# Designing a minibinder against a Periweissella carboxymuconolactone decarboxylase family protein

Target sequence: MEEKLKYNTTIGEQIGYLVKMDQTNLAATTLESDLIELVNIFVSQINGCAFCTNAHLKKARKVNTDERKLTFLPVWKEAHLYTEREQMALDLAYKITNIQNYVVTDGYYHRVRTIFSEKEYLELILVINNINFWNRMMLATGNSSITE

Starting binder sequence: GLEELRAEAERLLEEQRARGLAPFYVEIYTQMLANIAADRGDRAKHERVVRIMIESIEIALAADDERRRQ

This is the structural model for those sequences.
Amino acid sequence: MEEKLKYNTTIGEQIGYLVKMDQTNLAATTLESDLIELVNIFVSQINGCAFCTNAHLKKARKVNTDERKLTFLPVWKEAHLYTEREQMALDLAYKITNIQNYVVTDGYYHRVRTIFSEKEYLELILVINNINFWNRMMLATGNSSITE
Amino acid sequence: GLEELRAEAERLLEEQRARGLAPFYVEIYTQMLANIAADRGDRAKHERVVRIMIESIEIALAADDERRRQ
Repeated sequence: MEEKLKYNTTIGEQIGYLVKMDQTNLAATTLESDLIELVNIFVSQINGCAFCTNAHLKKARKVNTDERKLTFLPVWKEAHLYTEREQMALDLAYKITNIQNYVVTDGYYHRVRTIFSEKEYLELILVINNINFWNRMMLATGNSSITE
Repeated sequence: GLEELRAEAERLLEEQRARGLAPFYVEIYTQMLANIAADRGDRAKHERVVRIMIESIEIALAADDERRRQ
């Protein structure tokens, strides 16, 4: 999309509240910051949002995420670099991002719960939905490219 | 007034940026403040937007302050 919309001016009040909600969620979560950023980067790569990928790479480096974990994210299943928590979070992120292709069964949910508490599971869904929201906003408004 | 609110938001945003907190949202708010400064339109709408920004940035900074005390 070559047209570049000023979405955050045109609907600035709505955008302001959405960002406030996101910052409230980050303030309240007990999920590890490096885990959150791996999910943010991975989902942004799936959706093809370069702006979002770049922004979250900066944050991941600030929280000292292992550079190899960042480099091999697109092939995480074969890299053998990720903890059980990270692997499960990336798998859930993929399924929710492609929700039209997957059913979250009770069996799958219970497998996630062997690694994450119910609160952590719900917060992980918020993280995944949040990055998908911003990926879609940027892509649909012509704001997905790397800028200065 | 709007000018004072924008100045406060800019100060707080630069503090959030300097701490490396949520750079994705820092970029969104940076763009919003620049657009508000360039637009002489609806001042009441702009004031509401800037107040929301201030509240949002204060949440991020307060959470970081609490973590630093731990």

All structures and binding effects described here are predicted by computation, not measured.

## Round 1: A63W

Binder Ala63, in helix 3, rests against target Ala27. With tryptophan here, the design is predicted to bind worse. Trp63 still touches only Ala27, so its large ring apparently finds no additional surface to cover.

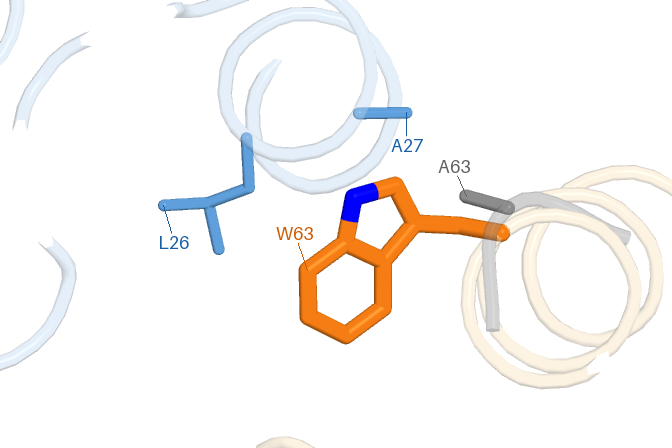
A63W near target Leu26 and Ala27, with the old side chain gray, the new one orange and target residues blue. Here and below, any dashes link polar atoms that lie close in one sampled model; a bond that most other predictions lack is treated as absent in the text.

## Round 2: P23H/Y25F/I28V/Y29W

In binder helix 2, Pro23 touches target Lys59, while Tyr25 lies against target Val19, Asp22, Gln23 and Trp134 and hydrogen-bonds to Asp22 and Asn130. Binder Ile28 contacts target Asn8, Val19 and Trp134, and Tyr29 meets target Val19 and the Gly16 backbone.

Computed binding goes down sharply. His23 moves to target Ala55 and Lys58, Phe25 and Trp29 lose the tyrosine hydrogen bonds, and Val28 retains only a backbone bond to Asn8. Lost packing at position 28 may contribute, but no replacement is isolated.

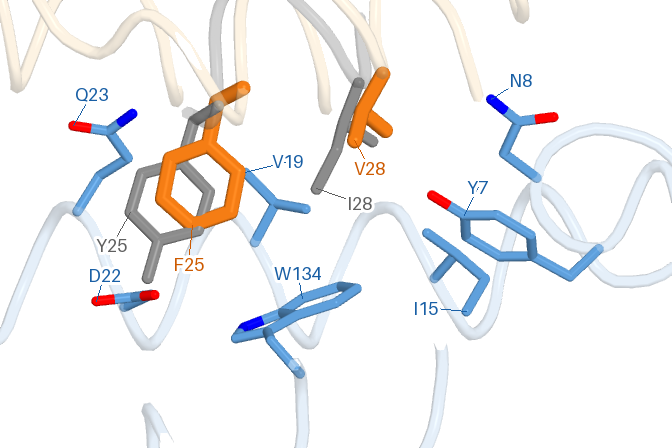
Y25F and I28V with target Asn8, Val19, Asp22, Gln23 and Trp134.

## Round 3: V49I

Binder Val49, in helix 3, sits against target Gly12 and Glu13. Adding one carbon is predicted to diminish binding. Ile49 keeps both partners, while neighboring contacts are reshuffled, leaving no clear explanation.

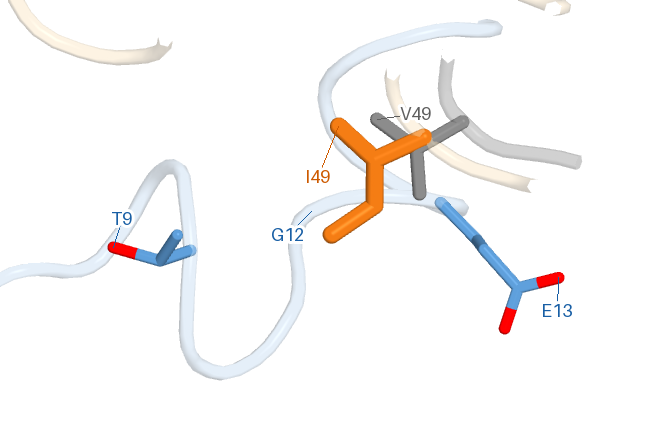
V49I beside target Thr9, Gly12 and Glu13.

## Round 4: Q16N/A22I/Y25H/Y29V

Binder Gln16, in helix 1, hydrogen-bonds to target Gln23, and loop residue Ala22 grazes target Gln23 and Lys59. The binder's two tyrosines both lean on target Val19.

This combination is predicted to destabilize the complex severely, and no reliable binding arrangement emerges. Shrinking both tyrosines could leave Val19 poorly covered, though that is conjecture.

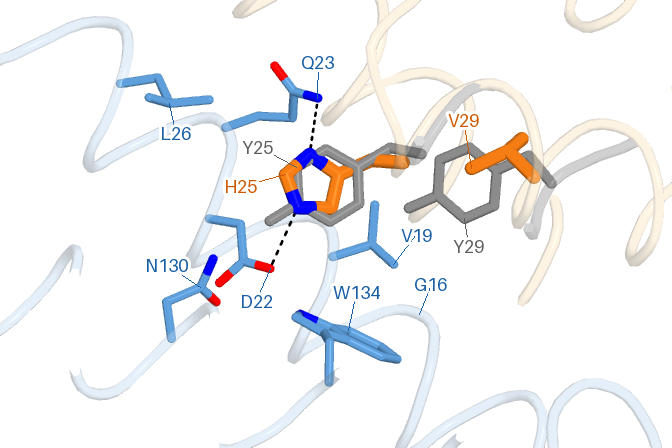
Y25H and Y29V with target Gly16, Val19, Asp22, Asn130 and Trp134.

## Round 5: H46Y

Binder His46, in helix 3, has no consistent partner on the target. The tyrosine variant is predicted to bind much worse. Tyr46 only brushes target Thr9, and the mixed gains and losses elsewhere do not explain so large a drop.

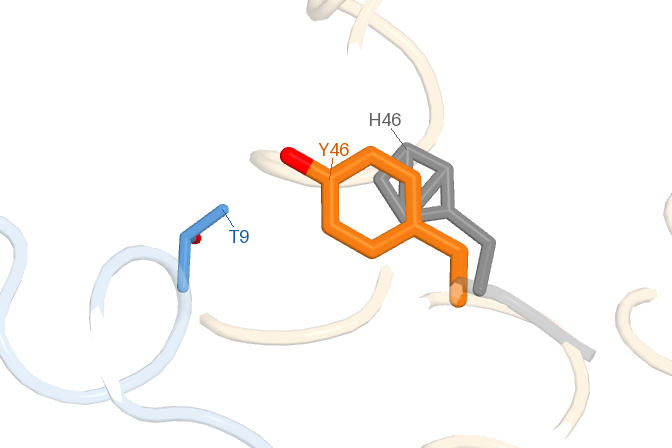
H46Y near target Thr9.

## Round 6: F24I/Y29F/K45H/I59V

Binder Phe24, in helix 2, fills a patch formed by target Phe51, Cys52, Ala55, His56 and Trp134, and Tyr29 bonds to the target's Gly16 backbone. In helix 3, Lys45 bonds to the backbone of target Thr9 and Thr10, and Ile59 touches target Lys20.

Computed binding falls steeply, and the binder's placement becomes uncertain. Histidine may be too short to stand in for Lys45, but the four effects cannot be separated.

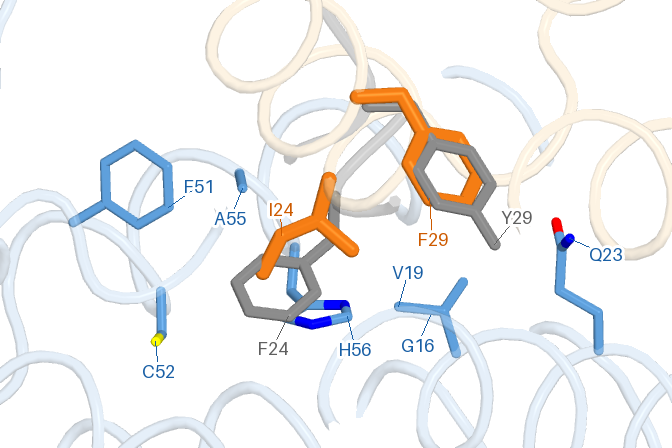
F24I and Y29F with target Gly16, Val19, Phe51, Ala55 and His56.

## Round 7: I28L

Binder Ile28 presses on target Val19 and Trp134 and makes a backbone hydrogen bond with Asn8. Its isomer leucine is predicted to destabilize the complex. Leu28 keeps Trp134, trades Val19 for Ile15 and loses the Asn8 bond, suggesting that shape matters here as well as hydrophobicity.

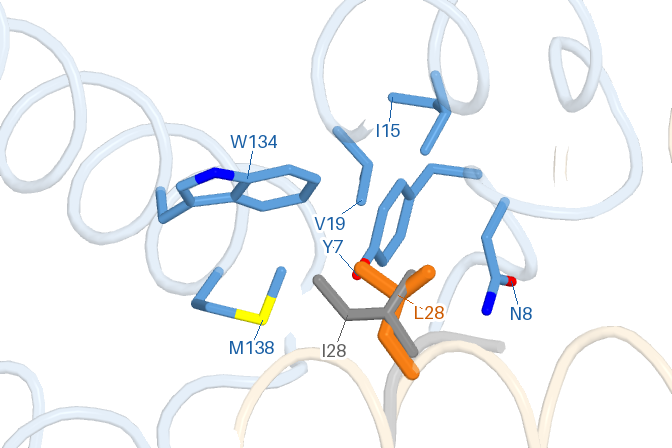
I28L among target Asn8, Ile15, Val19 and Trp134.

## Round 8: A22V/P23G/M32Q/V49L

Binder Ala22 and Pro23 lie by target Lys59. Met32, in helix 2, covers target Asn8, Gly12 and Ile15, and Val49 meets target Gly12 and Glu13.

The variant is predicted to bind far worse, with no dependable model of the complex. Glycine may loosen the start of helix 2, and glutamine puts a polar group on a close-fitting surface; either could contribute.

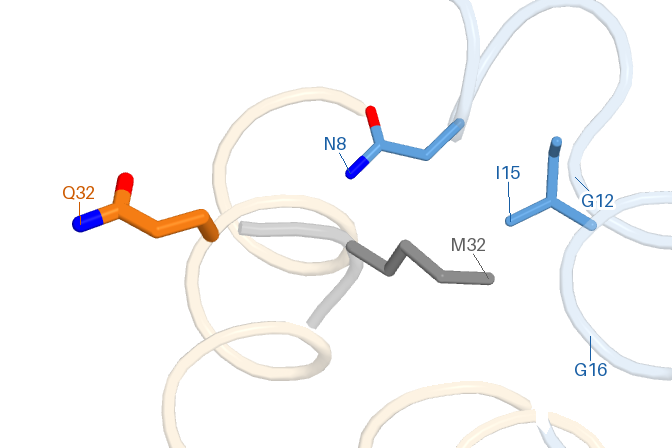
M32Q, overlaid on the earlier design's pose, with target Asn8, Gly12, Ile15 and Gly16.

## Round 9: F24L/I28V/M32Q/A63R

Binder Phe24 and Ile28 flank target Trp134, Met32 covers target Gly12, and Ala63 touches target Ala27. Replacing all four is predicted to diminish binding greatly.

Leu24 holds only target Phe51 and Ala55, and Val28 hardly reaches the target. Gln32 bonds to the backbone of target Asn8 and Gly12, and Arg63 to that of Leu26. These new hydrogen bonds seem unable to offset the combined loss of nonpolar packing.

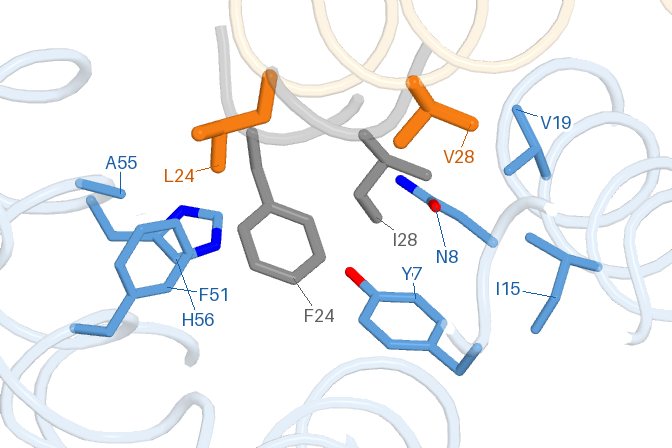
F24L and I28V with target Asn8, Ile15, Phe51, Ala55 and His56.

## Round 10: M32F

Binder Met32 lies across target Asn8, Gly12 and Ile15. With phenylalanine, computed binding goes down substantially. Phe32 touches only Asn8. Glycine lets a partner approach a helix closely, and a rigid ring probably follows that surface less well than flexible methionine.

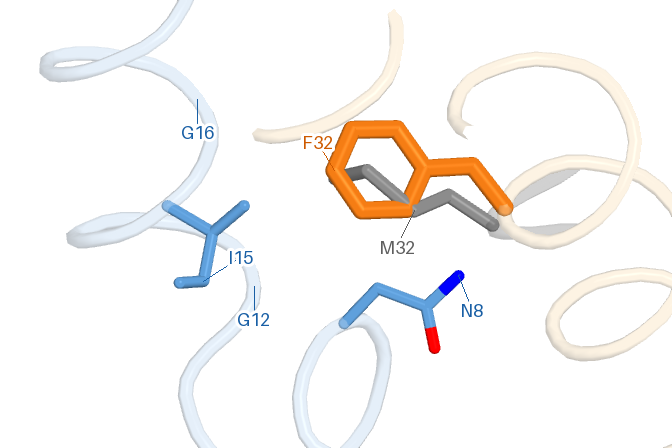
M32F beside target Asn8, Gly12, Ile15 and Gly16.

## Round 11: F24L/N35S/I57V/I59K

Binder Phe24 occupies the target's Phe51 patch, and Asn35, in helix 2, hydrogen-bonds to target Thr9. In helix 3, Ile57 grazes target Gln23 and Ile59 rests on target Lys20.

The set is predicted to destabilize the complex strongly and yields no trustworthy structure. Binder Lys59 might repel target Lys20, and serine might fall short of Thr9, but neither is tested alone.

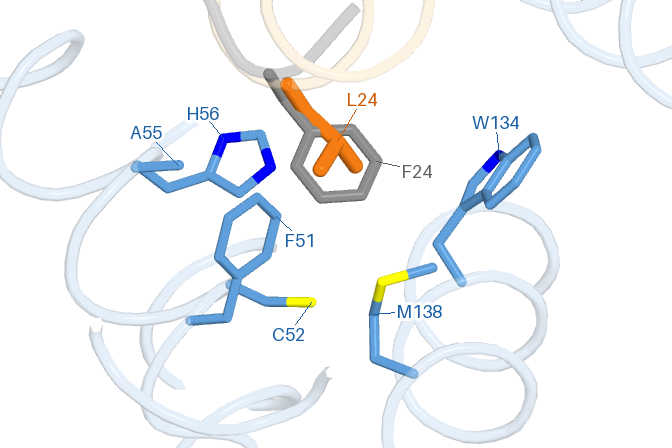
F24L with target Phe51, Cys52, Ala55, His56 and Trp134.

## Round 12: Q16N/L21E/I52S/E55Q

Binder Gln16 bonds to target Gln23, and loop residue Leu21 skims target Lys59. In helix 3, Ile52 covers target Gly16, Tyr17 and Lys20, while Glu55 forms a salt bridge with that lysine.

Computed binding drops heavily, and the model cannot place the binder with confidence. Removing both nonpolar bulk and negative charge around Lys20 is a plausible cause.

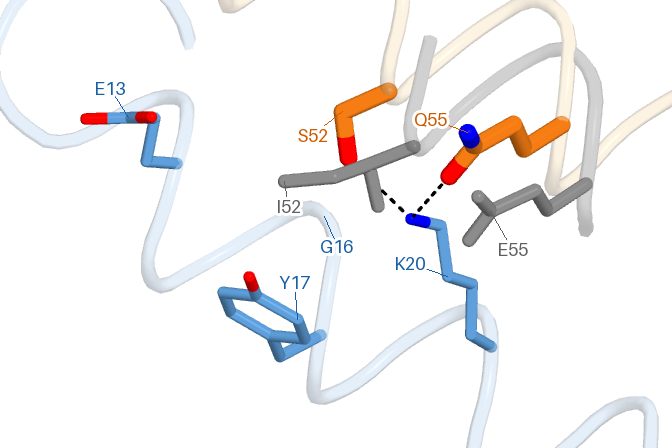
I52S and E55Q with target Glu13, Gly16, Tyr17 and Lys20.

## Round 13: F24L/Y29H/V49I/E66A

Binder Phe24 sits in the target's Phe51 patch, Tyr29 meets target Gly16 and Val19, and Val49 touches target Gly12 and Glu13. Glu66, in helix 3, has no lasting target contact.

Together, these replacements are predicted to boost binding, and this variant succeeds the starting sequence as the best design so far. Leu24 contacts target Phe51, Ala55 and Trp134, His29 only grazes Val19, Ile49 keeps its partners, and Ala66 stays clear. Elsewhere, binder Pro23 gains target Lys58, Glu27 gains Phe51, and Tyr25 bonds to Trp134. Helix 2 may settle more favorably, but no single replacement earns the credit. Since V49I alone lowers computed binding, context appears to matter.

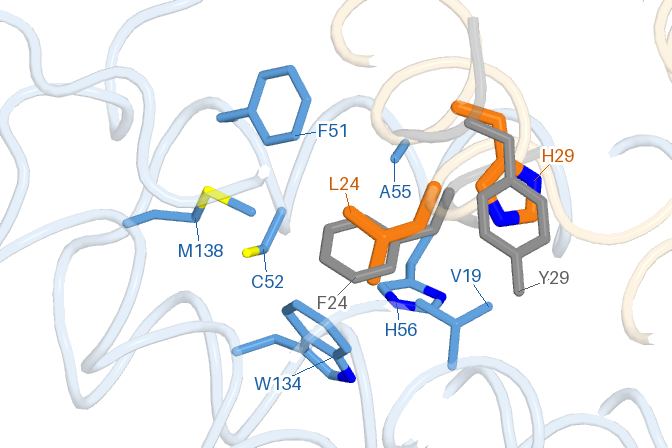
F24L and Y29H with target Val19, Phe51, Ala55, His56 and Trp134.

## Round 14: L21Q/E27L/Q31F/M32L

In the updated binder, Leu21 skims target Lys59. Along helix 2, Glu27 touches target Phe51, Gln31 brushes target Tyr7, Asn8 and Phe51, and Met32 lies on target Asn8 and Gly12.

This variant is predicted to bind much worse and has no convincing docked arrangement. Branched leucine may fit poorly at position 32, though the other replacements could equally be responsible.

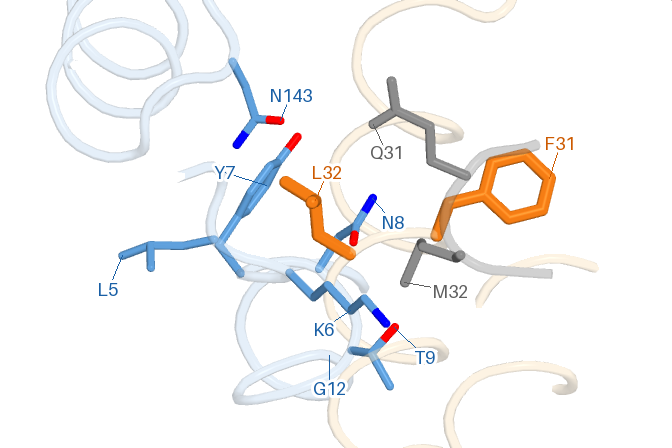
M32L and Q31F, overlaid on the earlier design's pose, with target Tyr7, Asn8, Thr9 and Gly12.

## Round 15: I52F

Binder Ile52 now nestles against target Glu13, Gly16 and Tyr17. Phenylalanine is predicted to diminish binding drastically, leaving the binder's position unresolved. The ring is probably too bulky for the close approach over Gly16.

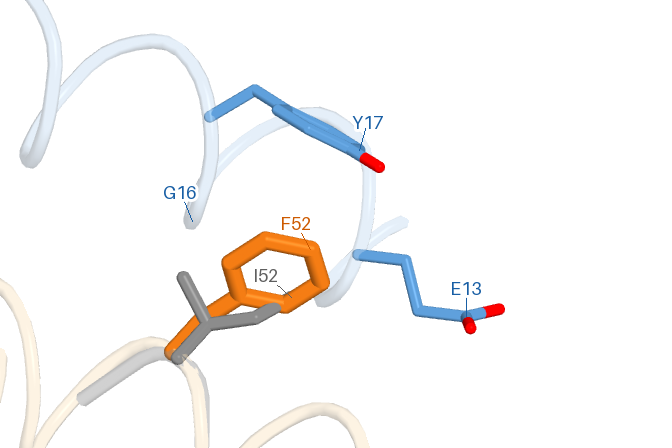
I52F beside target Glu13, Gly16 and Tyr17.

## Round 16: Y25L

Binder Tyr25 lies against target Val19, Asp22, Gln23 and Trp134, and hydrogen-bonds to Asp22, Asn130 and Trp134. With leucine, computed binding is essentially unchanged, and the best design so far keeps its tyrosine.

Leu25 preserves the packing without those hydrogen bonds. Filling the space may matter most, perhaps because a buried hydroxyl's bonds largely just replace those it would make with water.

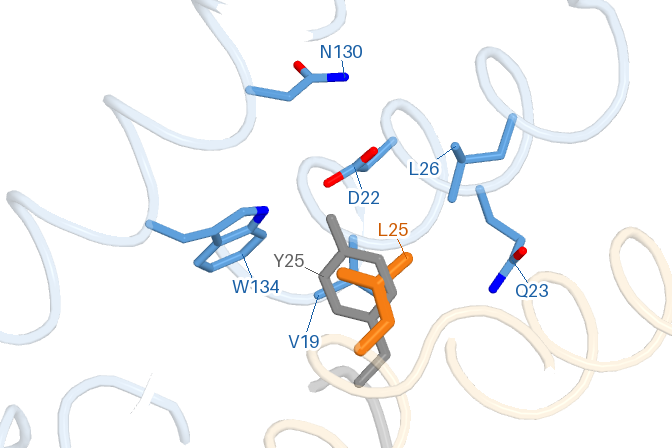
Y25L among target Val19, Asp22, Gln23, Asn130 and Trp134.

## Round 17: Q16E

Binder Gln16 by now makes only glancing contact with target Gln23. Glutamate is predicted to stabilize the complex, and the replacement is carried forward.

Glu16 hydrogen-bonds to Gln23, and the backbone of binder Leu21 gains a bond to target Lys59. The carboxylate, with the same reach as glutamine, is probably a stronger acceptor for the target's amide.

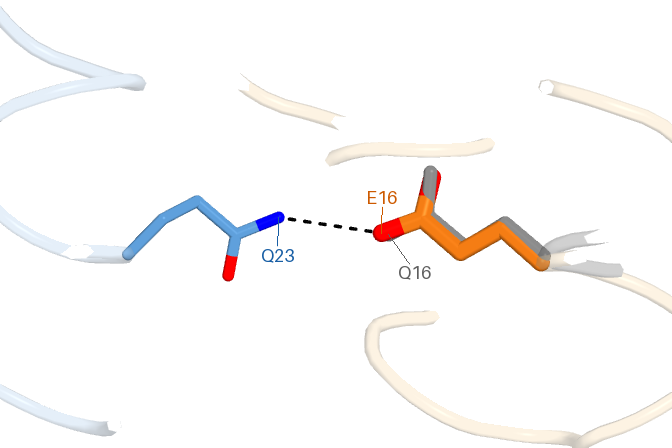
Q16E beside target Gln23.

## The resulting design

The best design overall carries Q16E/F24L/Y29H/V49I/E66A. It is predicted to bind far better than the starting sequence, with a confidently modelled interface.

Final binder sequence: GLEELRAEAERLLEEERARGLAPLYVEIHTQMLANIAADRGDRAKHERIVRIMIESIEIALAADDARRRQ

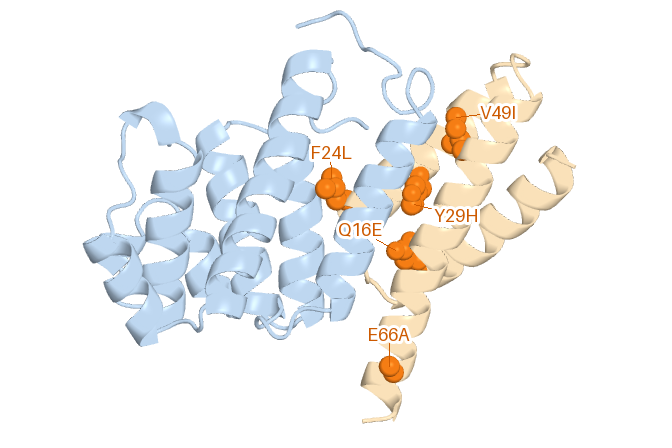
The final complex, with the target pale blue, the binder pale orange and side chains that differ from the start as orange spheres.

## What this target wants from a binder

The predictions favor closely fitted nonpolar side chains at the center. In binder helix 2, Leu24, Tyr25 and Ile28 surround target Trp134, with Leu24 also covering Phe51. Position 25 accepts tyrosine or leucine, whereas position 28 prefers isoleucine. Flexible Met32 suits the surface at target Gly12, and Ile52 in helix 3 suits that at Gly16.

Around this center, the models favor a hydrogen-bond acceptor, Glu16, for target Gln23. They also retain binder Asn35 and Lys45 against the target's loop at Thr9, Arg48 paired with target Glu13, and Glu55 with target Lys20, although none of these four is tested alone.

The predictions disfavor large aromatic replacements at binder positions 32, 46, 52 and 63, and combinations that strip nonpolar packing from several sites, even when new hydrogen bonds appear. Leu24, His29, Ile49 and Ala66 are favored as a set, with no evidence that any one helps on its own.